# Side-chain replacements in a minibinder for a mycobacterial N-acetyltransferase domain

The site posed a mixed chemical problem: a binder had to satisfy the backbone groups of exposed strands, cover hydrophobic side chains and accommodate scattered charges. The target was an N-acetyltransferase domain-containing protein from Mycobacteriaceae, and the binder had 73 residues. All structures were models, and any gain, loss or retention of binding was computed rather than measured.

Target sequence: MRRDMTMEVPQFAPKIPLVVRDLRPGDDLSFIADEPGLSSKAASERAVQRWLLGSNLPPPAVAIDPDGKVCFMAWMLTAKDNEVIRKRWGDQLPQLKPGEAIIEGPFTAESHRGLRVMHAYNAVLDAARDAGIRYVMGFIAEENVAQLKVAEYGGFVPYIKREHSWFLFRERVRFLPYDEATK

Starting binder: SADVLARLLRGRRFYLVRMNVSDDLFERIQERAEEEGDDPDEILDAFDSNHFSLFGPLTAEEVEALERADDEQ

Backbone model:
Amino acid sequence: MRRDMTMEVPQFAPKIPLVVRDLRPGDDLSFIADEPGLSSKAASERAVQRWLLGSNLPPPAVAIDPDGKVCFMAWMLTAKDNEVIRKRWGDQLPQLKPGEAIIEGPFTAESHRGLRVMHAYNAVLDAARDAGIRYVMGFIAEENVAQLKVAEYGGFVPYIKREHSWFLFRERVRFLPYDEATK
Amino acid sequence: SADVLARLLRGRRFYLVRMNVSDDLFERIQERAEEEGDDPDEILDAFDSNHFSLFGPLTAEEVEALERADDEQ
Repeated sequence: MRRDMTMEVPQFAPKIPLVVRDLRPGDDLSFIADEPGLSSKAASERAVQRWLLGSNLPPPAVAIDPDGKVCFMAWMLTAKDNEVIRKRWGDQLPQLKPGEAIIEGPFTAESHRGLRVMHAYNAVLDAARDAGIRYVMGFIAEENVAQLKVAEYGGFVPYIKREHSWFLFRERVRFLPYDEATK
Repeated sequence: SADVLARLLRGRRFYLVRMNVSDDLFERIQERAEEEGDDPDEILDAFDSNHFSLFGPLTAEEVEALERADDEQ
């Protein structure tokens, strides 16, 4: 029997052992590099990761496999990041209140899909809790029914609806309270 | 830049979803999937797809345009 099994964790645990920590200078980022032959989806996902790395945000959380490879990465945005949010996202993200966090850019390396490495997200939630966060939020496109189902099953509930609108001949992004009657 | 991002997301609609951080995300997914007759691993594979993001509907070309705009600052 191999020494690296995770049999002692919950049934829904990662299929491989993981170390979760902040990204460090010198970590190997080849898993998000632009490469010839990537599918359009993979190229887009990796480019988002590189864009987020170029933001003046605190280091993302990463999961490291037994071979020392980065296999999962995600950012947590809090009220401390509101200045960066305004500069980099403008009005596309709301300004955050104390006790709120937005998780952005969760990404699993293609080589590690199917290994439940997204469970590293629990460590991000633990860190958020330790930092005094009460609510974790995320964006899901309205047409992405599969992801909305995942969020529903996980206990994420619609909180605010993000829509474009027109006001005084100007386009604006609005964050409207979720209204069950408008489903 | 924020201006380029705004243009790329124009007309796209999102839910901002929220959970209480005290909840066990993956235990809840497993329990609910079993109640509904779904395969929990198939549900979790959708979570691997990185669509829990404002950037989820963007194409590679659109994200590359955002990168170029930011590199030129």

Each mutant was compared with the working design, the best so far, and was discarded unless stated otherwise. Replaced residues belong to the binder, and the residues they contact to the target.

## The helices and the central strand

The first mutant combined Q30R and D45V. Q30, in helix 2, had rested on target F12, while D45, in helix 3, had no lasting partner. Set against the starting design, its predicted binding was far inferior. No reliable binding mode emerged, so the cause could not be traced.

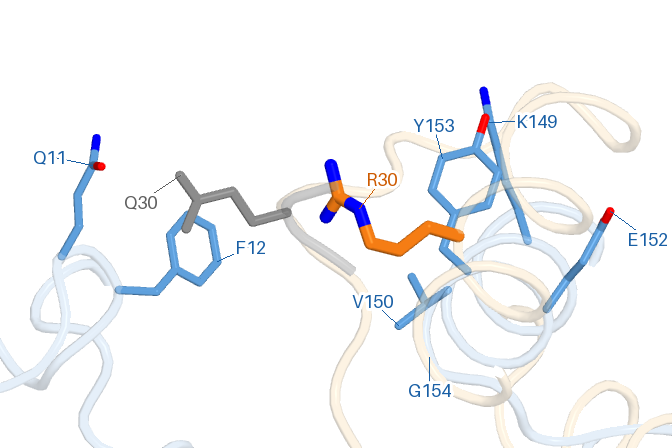
Q30R near target F12 and Y153, with the mutant overlaid on the earlier pose (old side chain gray, new orange, target residues blue). The close-ups each come from a single predicted structure, whose polar contacts are dashed; the discussion ignores those that don't recur across predictions.

A6Y replaced a helix 1 alanine that grazed target Q92 and H164, and E67Y removed a helix 4 salt bridge to R50. With this pair, predicted binding improved, and the mutant became the working design. Y6 covered Q92, H164 and E171–V173 and hydrogen-bonded to E171, while Y67 lay against A47 and W51 and bonded to their backbones. Either ring may have helped by burying more surface.

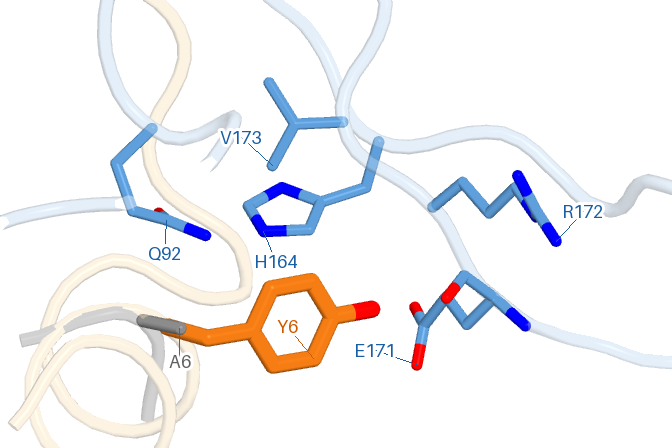
A6Y beside target Q92, H164 and E171–V173.

R18P and D48E came next. In the binder's strand, R18 had paired with the backbone of target V157 and lain against Y135, M137 and Y159; loop residue D48 had bonded to T108 and R113. Versus the working design, the mutant was predicted to bind far worse. P18 kept only Y159, and E48 lost some bonds while gaining one to G114. Proline, which lacks an amide hydrogen, probably disrupted the strand pairing.

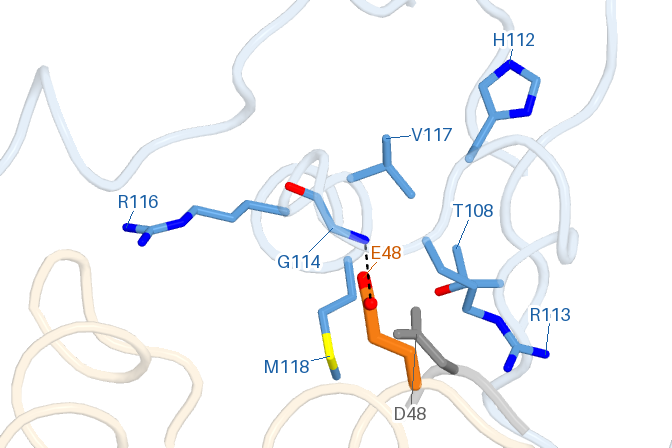
D48E among target T108, R113 and G114.

I43A shortened a helix 3 residue that touched target V150 and Y153, and P57Q changed a loop residue then without a stable contact. Given both, the mutant was expected to surpass the working design, and it took over that role. A43 only brushed V150 and Q57 found no regular partner, so the contacts did not explain the gain.

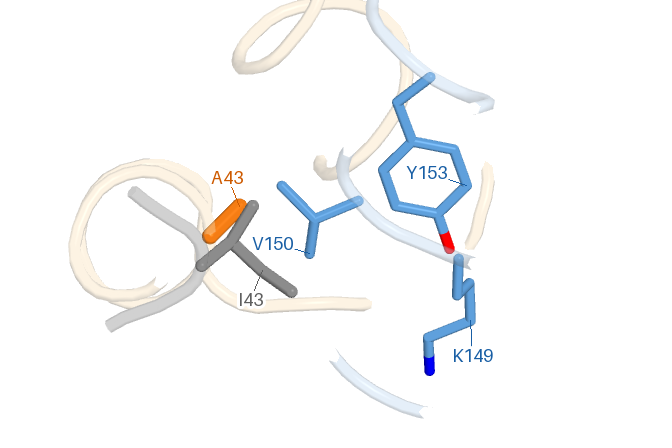
I43A facing target K149, V150 and Y153.

## The terminal helices and the loops

Y6W enlarged the ring bonded to target E171, and A33N altered a helix 2 residue resting on Y153. Together they made the modelled binder hold much less tightly. W6 lost the hydrogen bonds and its reach to R172 and V173, whereas N33 stayed on Y153. The indole may have fitted poorly, or asparagine may have weakened the helix.

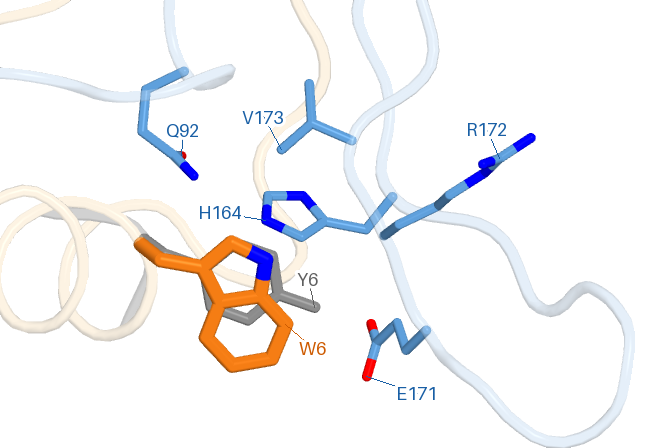
Y6W beside target Q92, H164 and E171–V173.

R10M and D70F removed two charges: loop residue R10 had paired with target E171, and D70, in helix 4, with R88, while also hydrogen-bonding to W51. The mutant's computed binding proved inferior. M10 touched H164 and E171, and F70 met W51, R88 and W89, but this nonpolar packing apparently did not repay the lost polar bonds.

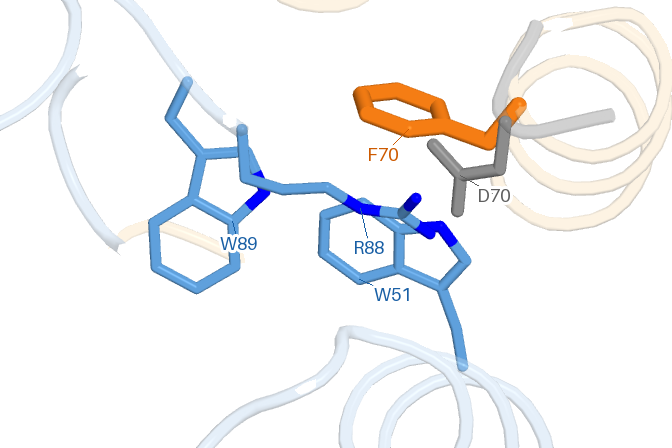
D70F near target W51, R88 and W89.

D38Q and H51L both fell in loops, where D38 had bonded to target K149 and Y153, and H51 had touched Q147. Here predicted binding stayed about where it was, and the working design was retained. Q38 kept the Y153 hydrogen bond without the K149 salt bridge, and L51 moved to P106. The lost contacts were perhaps minor, or offset.

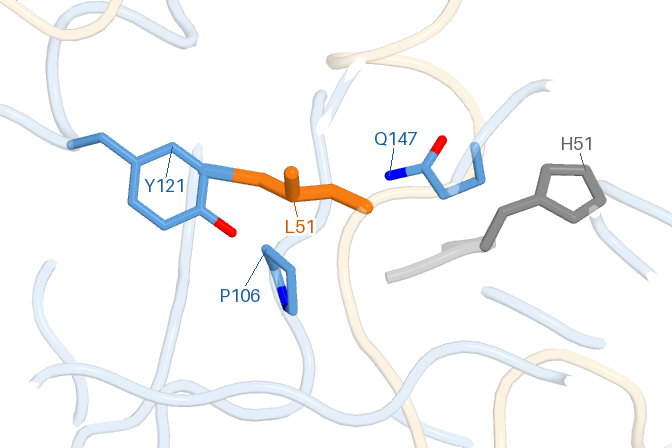
H51L near target P106, Y121 and Q147, with the earlier binder overlaid on the new pose.

Y6A withdrew the tyrosine from the patch around target E171, and F47V shrank a loop residue that lay on V150. This mutant was predicted to bind better than the working design and replaced it. A6 again only skimmed Q92 and H164, V47 settled on M118, and binder D41 gained a salt bridge to K15. The tyrosine's many contacts were thus dispensable in this setting, and the smaller residue 47 may have let its loop seat better.

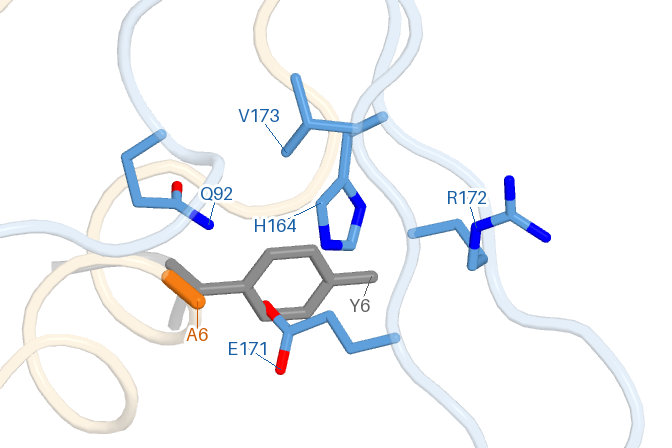
Y6A beside target Q92, H164 and E171–V173.

## The paired strand and its neighbours

D23V and S53K changed two loop residues. D23 had formed a salt bridge with target R129 and a backbone bond to N122, and S53 had bonded to E104 and F139. The mutant was expected to fall far short of the working design. V23 scarcely reached G154, and K53 kept F139 but exchanged E104 for G105 and P106. Both sites may have depended on short polar side chains.

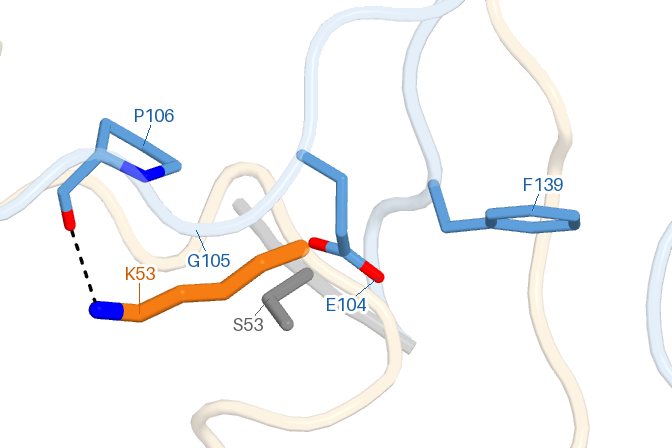
S53K among target E104–P106 and F139.

F52P replaced a loop phenylalanine nestled among target I103, P106, G138, I140 and F156, and L66I changed a helix 4 contact with W51. The pair left the binder with a much weaker predicted grip. I66 still met W51, but P52 made only glancing contacts, suggesting that a hydrophobic pocket had been vacated.

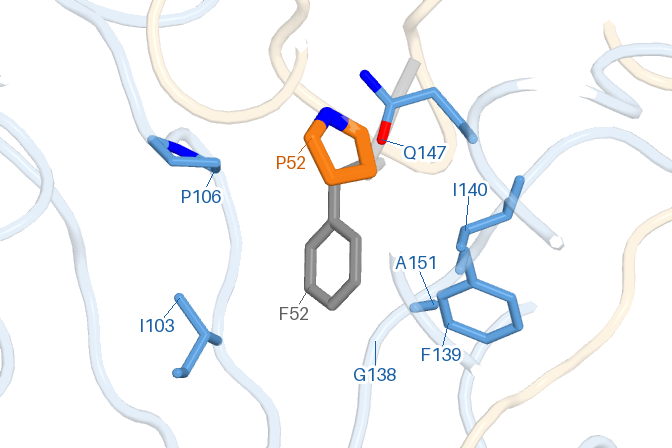
F52P near target I103, P106, G138 and I140.

L9F enlarged a helix 1 residue that just reached target Q92 and R162; V17I lengthened a strand residue paired with G138 and lying on I140 and F156–P158. Against the working design, predicted binding was inferior. Both residues kept the same partners, which left the decline unexplained, although salt bridges to target E152 and K15 disappeared elsewhere.

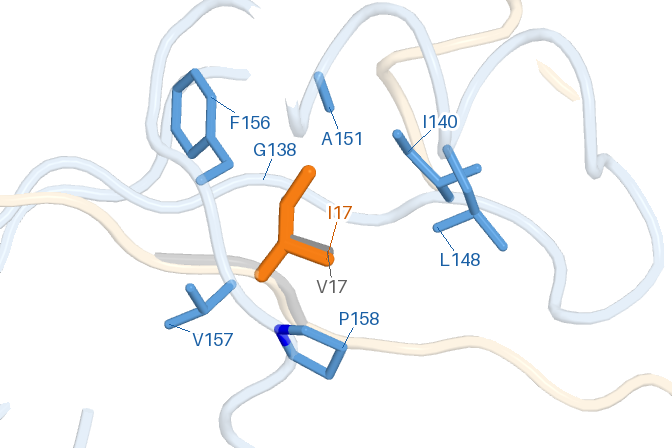
V17I among target G138, I140 and F156–P158.

R18P, at the strand position paired with target V157, was then combined with R28G, in helix 2, where arginine had bonded to the G154 backbone. Computed binding became far worse. P18 again lost the V157 pairing, and G28 merely grazed Y153. The repeat implicated proline, though glycine could also have loosened the helix.

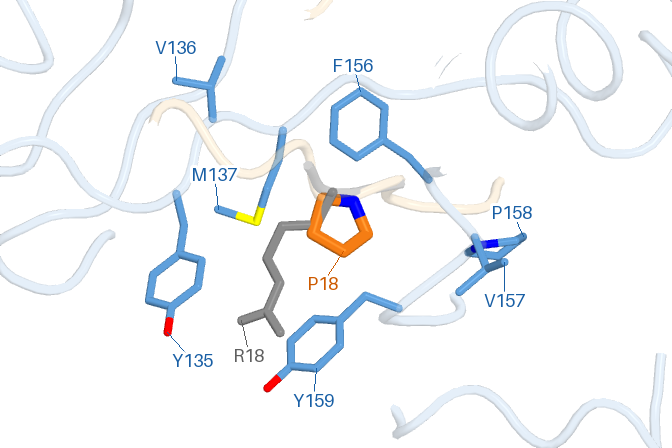
R18P alongside target Y135–M137 and F156–Y159.

## Helix 2 and the strand's flanks

A6I enlarged the alanine near target Q92 and H164, and E31F replaced a helix 2 glutamate that touched F12. Versus the working design, the mutant was predicted to bind worse. I6 extended to E171–V173, but F31 had no consistent partner. Wider contact at position 6 was again no guarantee of a gain, and an exposed phenylalanine may have been costly.

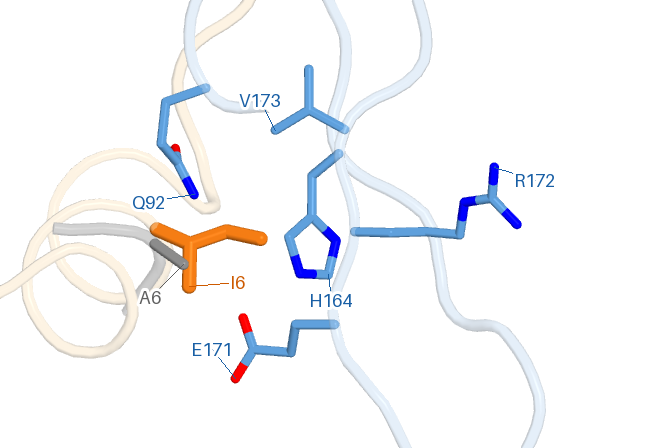
A6I beside target Q92, H164 and E171–V173.

I29N and A33M both lay on helix 2, where I29 had covered target Y153 and G154, and A33 had abutted Y153. Given these replacements, binding was expected to fall well below that of the working design. N29 shifted to G155, and M33 touched F12 as well as Y153. Lost hydrophobic cover at 29 or crowding at 33 could have displaced the helix.

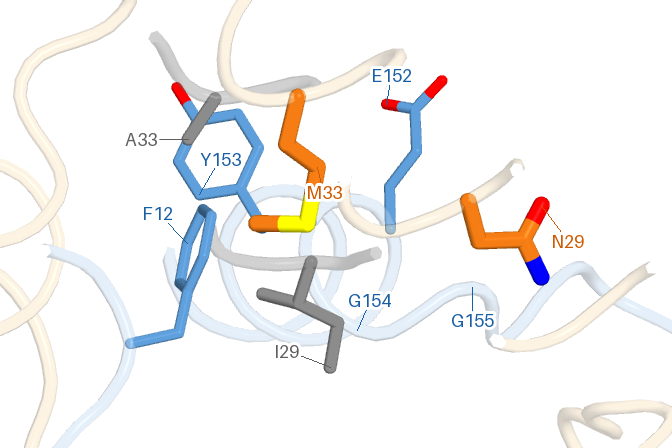
I29N and A33M near target F12 and E152–G155, with the earlier binder overlaid on the new pose.

R13L and D41Q neutralized R13, which preceded the strand and formed a salt bridge with target E142, and D41, in helix 3, which paired with K15 and R116. The modelled binder held less tightly. L13 kept its backbone bond to E142, and Q41 hydrogen-bonded to Q11 and R116, but the salt bridges were gone, a plausible cause.

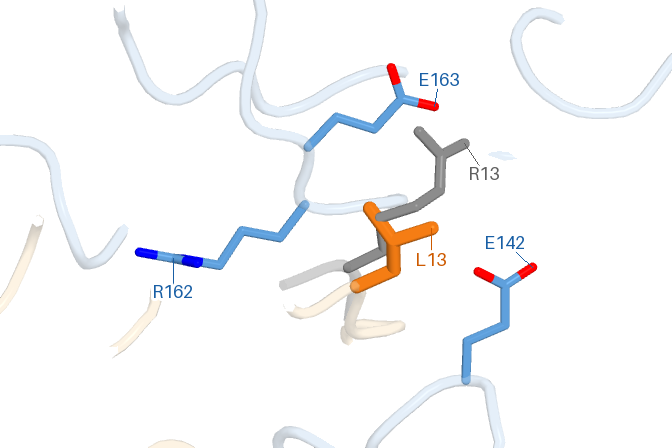
R13L beside target E142, R162 and E163.

F26E and E27R altered helix 2, where F26 had sat against target M118, H119, Y121 and N122, and E27 had bonded to H119 and N122. Set against the working design, predicted binding was far inferior. E26 touched only V9, and R27 had no persistent contact. A carboxylate was probably ill suited to the surface that the ring had covered.

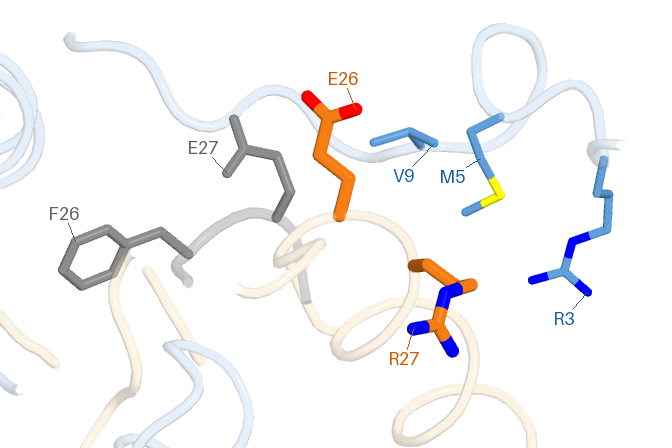
F26E and E27R near target R3, M5 and V9, with the earlier binder overlaid on the new pose.

H51F and F52T moved the loop's phenylalanine back by one position. H51 had touched target Q147, and F52 had occupied the pocket between I103 and F156. With this pair, predicted binding dropped steeply. F51 added V150 and A151, but T52 retained only G138 and I140. As with proline, a small residue at 52 seemingly left the pocket underfilled.

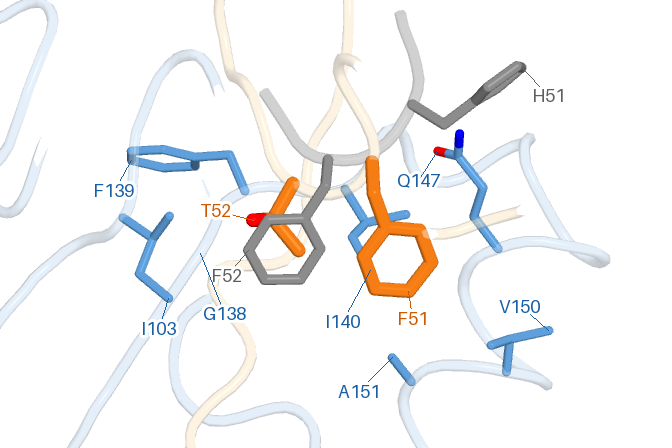
H51F and F52T among target I103, G138–I140, Q147, V150 and A151.

R13K changed the partner of target E142, and F14M the strand residue lying on F139–A141 and R162. The mutant was predicted to bind worse than the working design. M14 kept the same neighbours, whereas K13, like leucine before it, formed no salt bridge. Arginine's reach may have mattered, as may the rigid ring at 14.

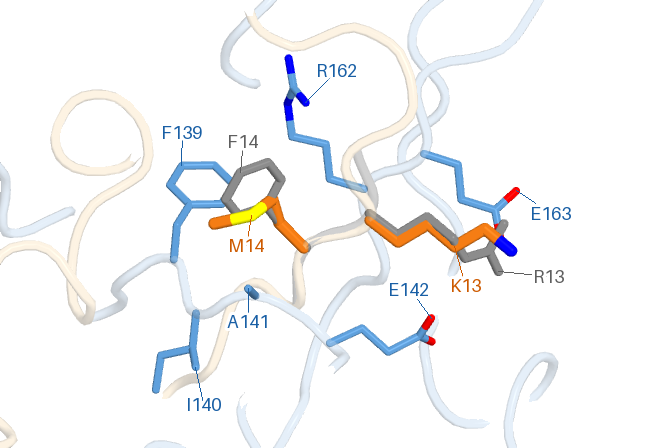
R13K and F14M near target F139–E142, R162 and E163.

## The interface as a whole

The best design was the mutant made with Y6A and F47V. It differed from the start by I43A, F47V, P57Q and E67Y, and was predicted to bind far better, with a confidently modelled interface.

Final binder: SADVLARLLRGRRFYLVRMNVSDDLFERIQERAEEEGDDPDEALDAVDSNHFSLFGQLTAEEVEALYRADDEQ

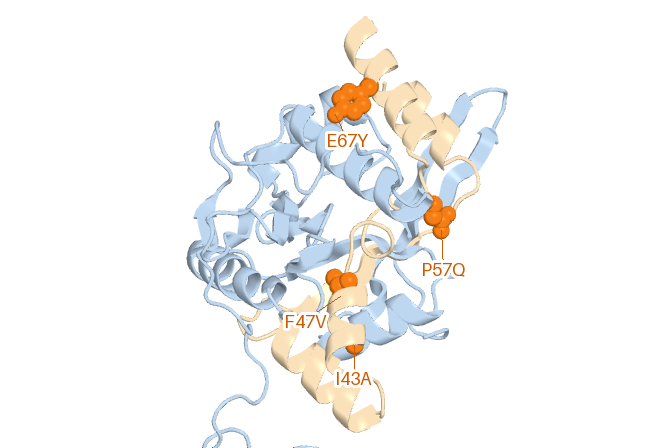
The final complex, with the target pale blue, the binder pale orange and side chains that differ from the start as orange spheres.

Because replacements came in pairs, preferences at single positions remained inferences. The predictions favored an unbroken strand at binder positions 14–19, paired with target V136–I140 and V157–R162. Around it they favored hydrophobic anchors: binder F52 in the pocket at target I103, I140 and F156, binder F26 against M118 and Y121, and binder I29 on Y153. The best design also had small side chains at 6, 33, 43 and 47, and tyrosine at 67 against target W51.

Among polar contacts, the predictions favored keeping binder R10 and R13 opposite target E171 and E142, binder D23 and D41 opposite target R129 and R116, and binder S53 and D70 bonded to target E104 and W51. They disfavored proline in the strand, small or polar substitutes for the anchors, and bulk added at the expense of salt bridges.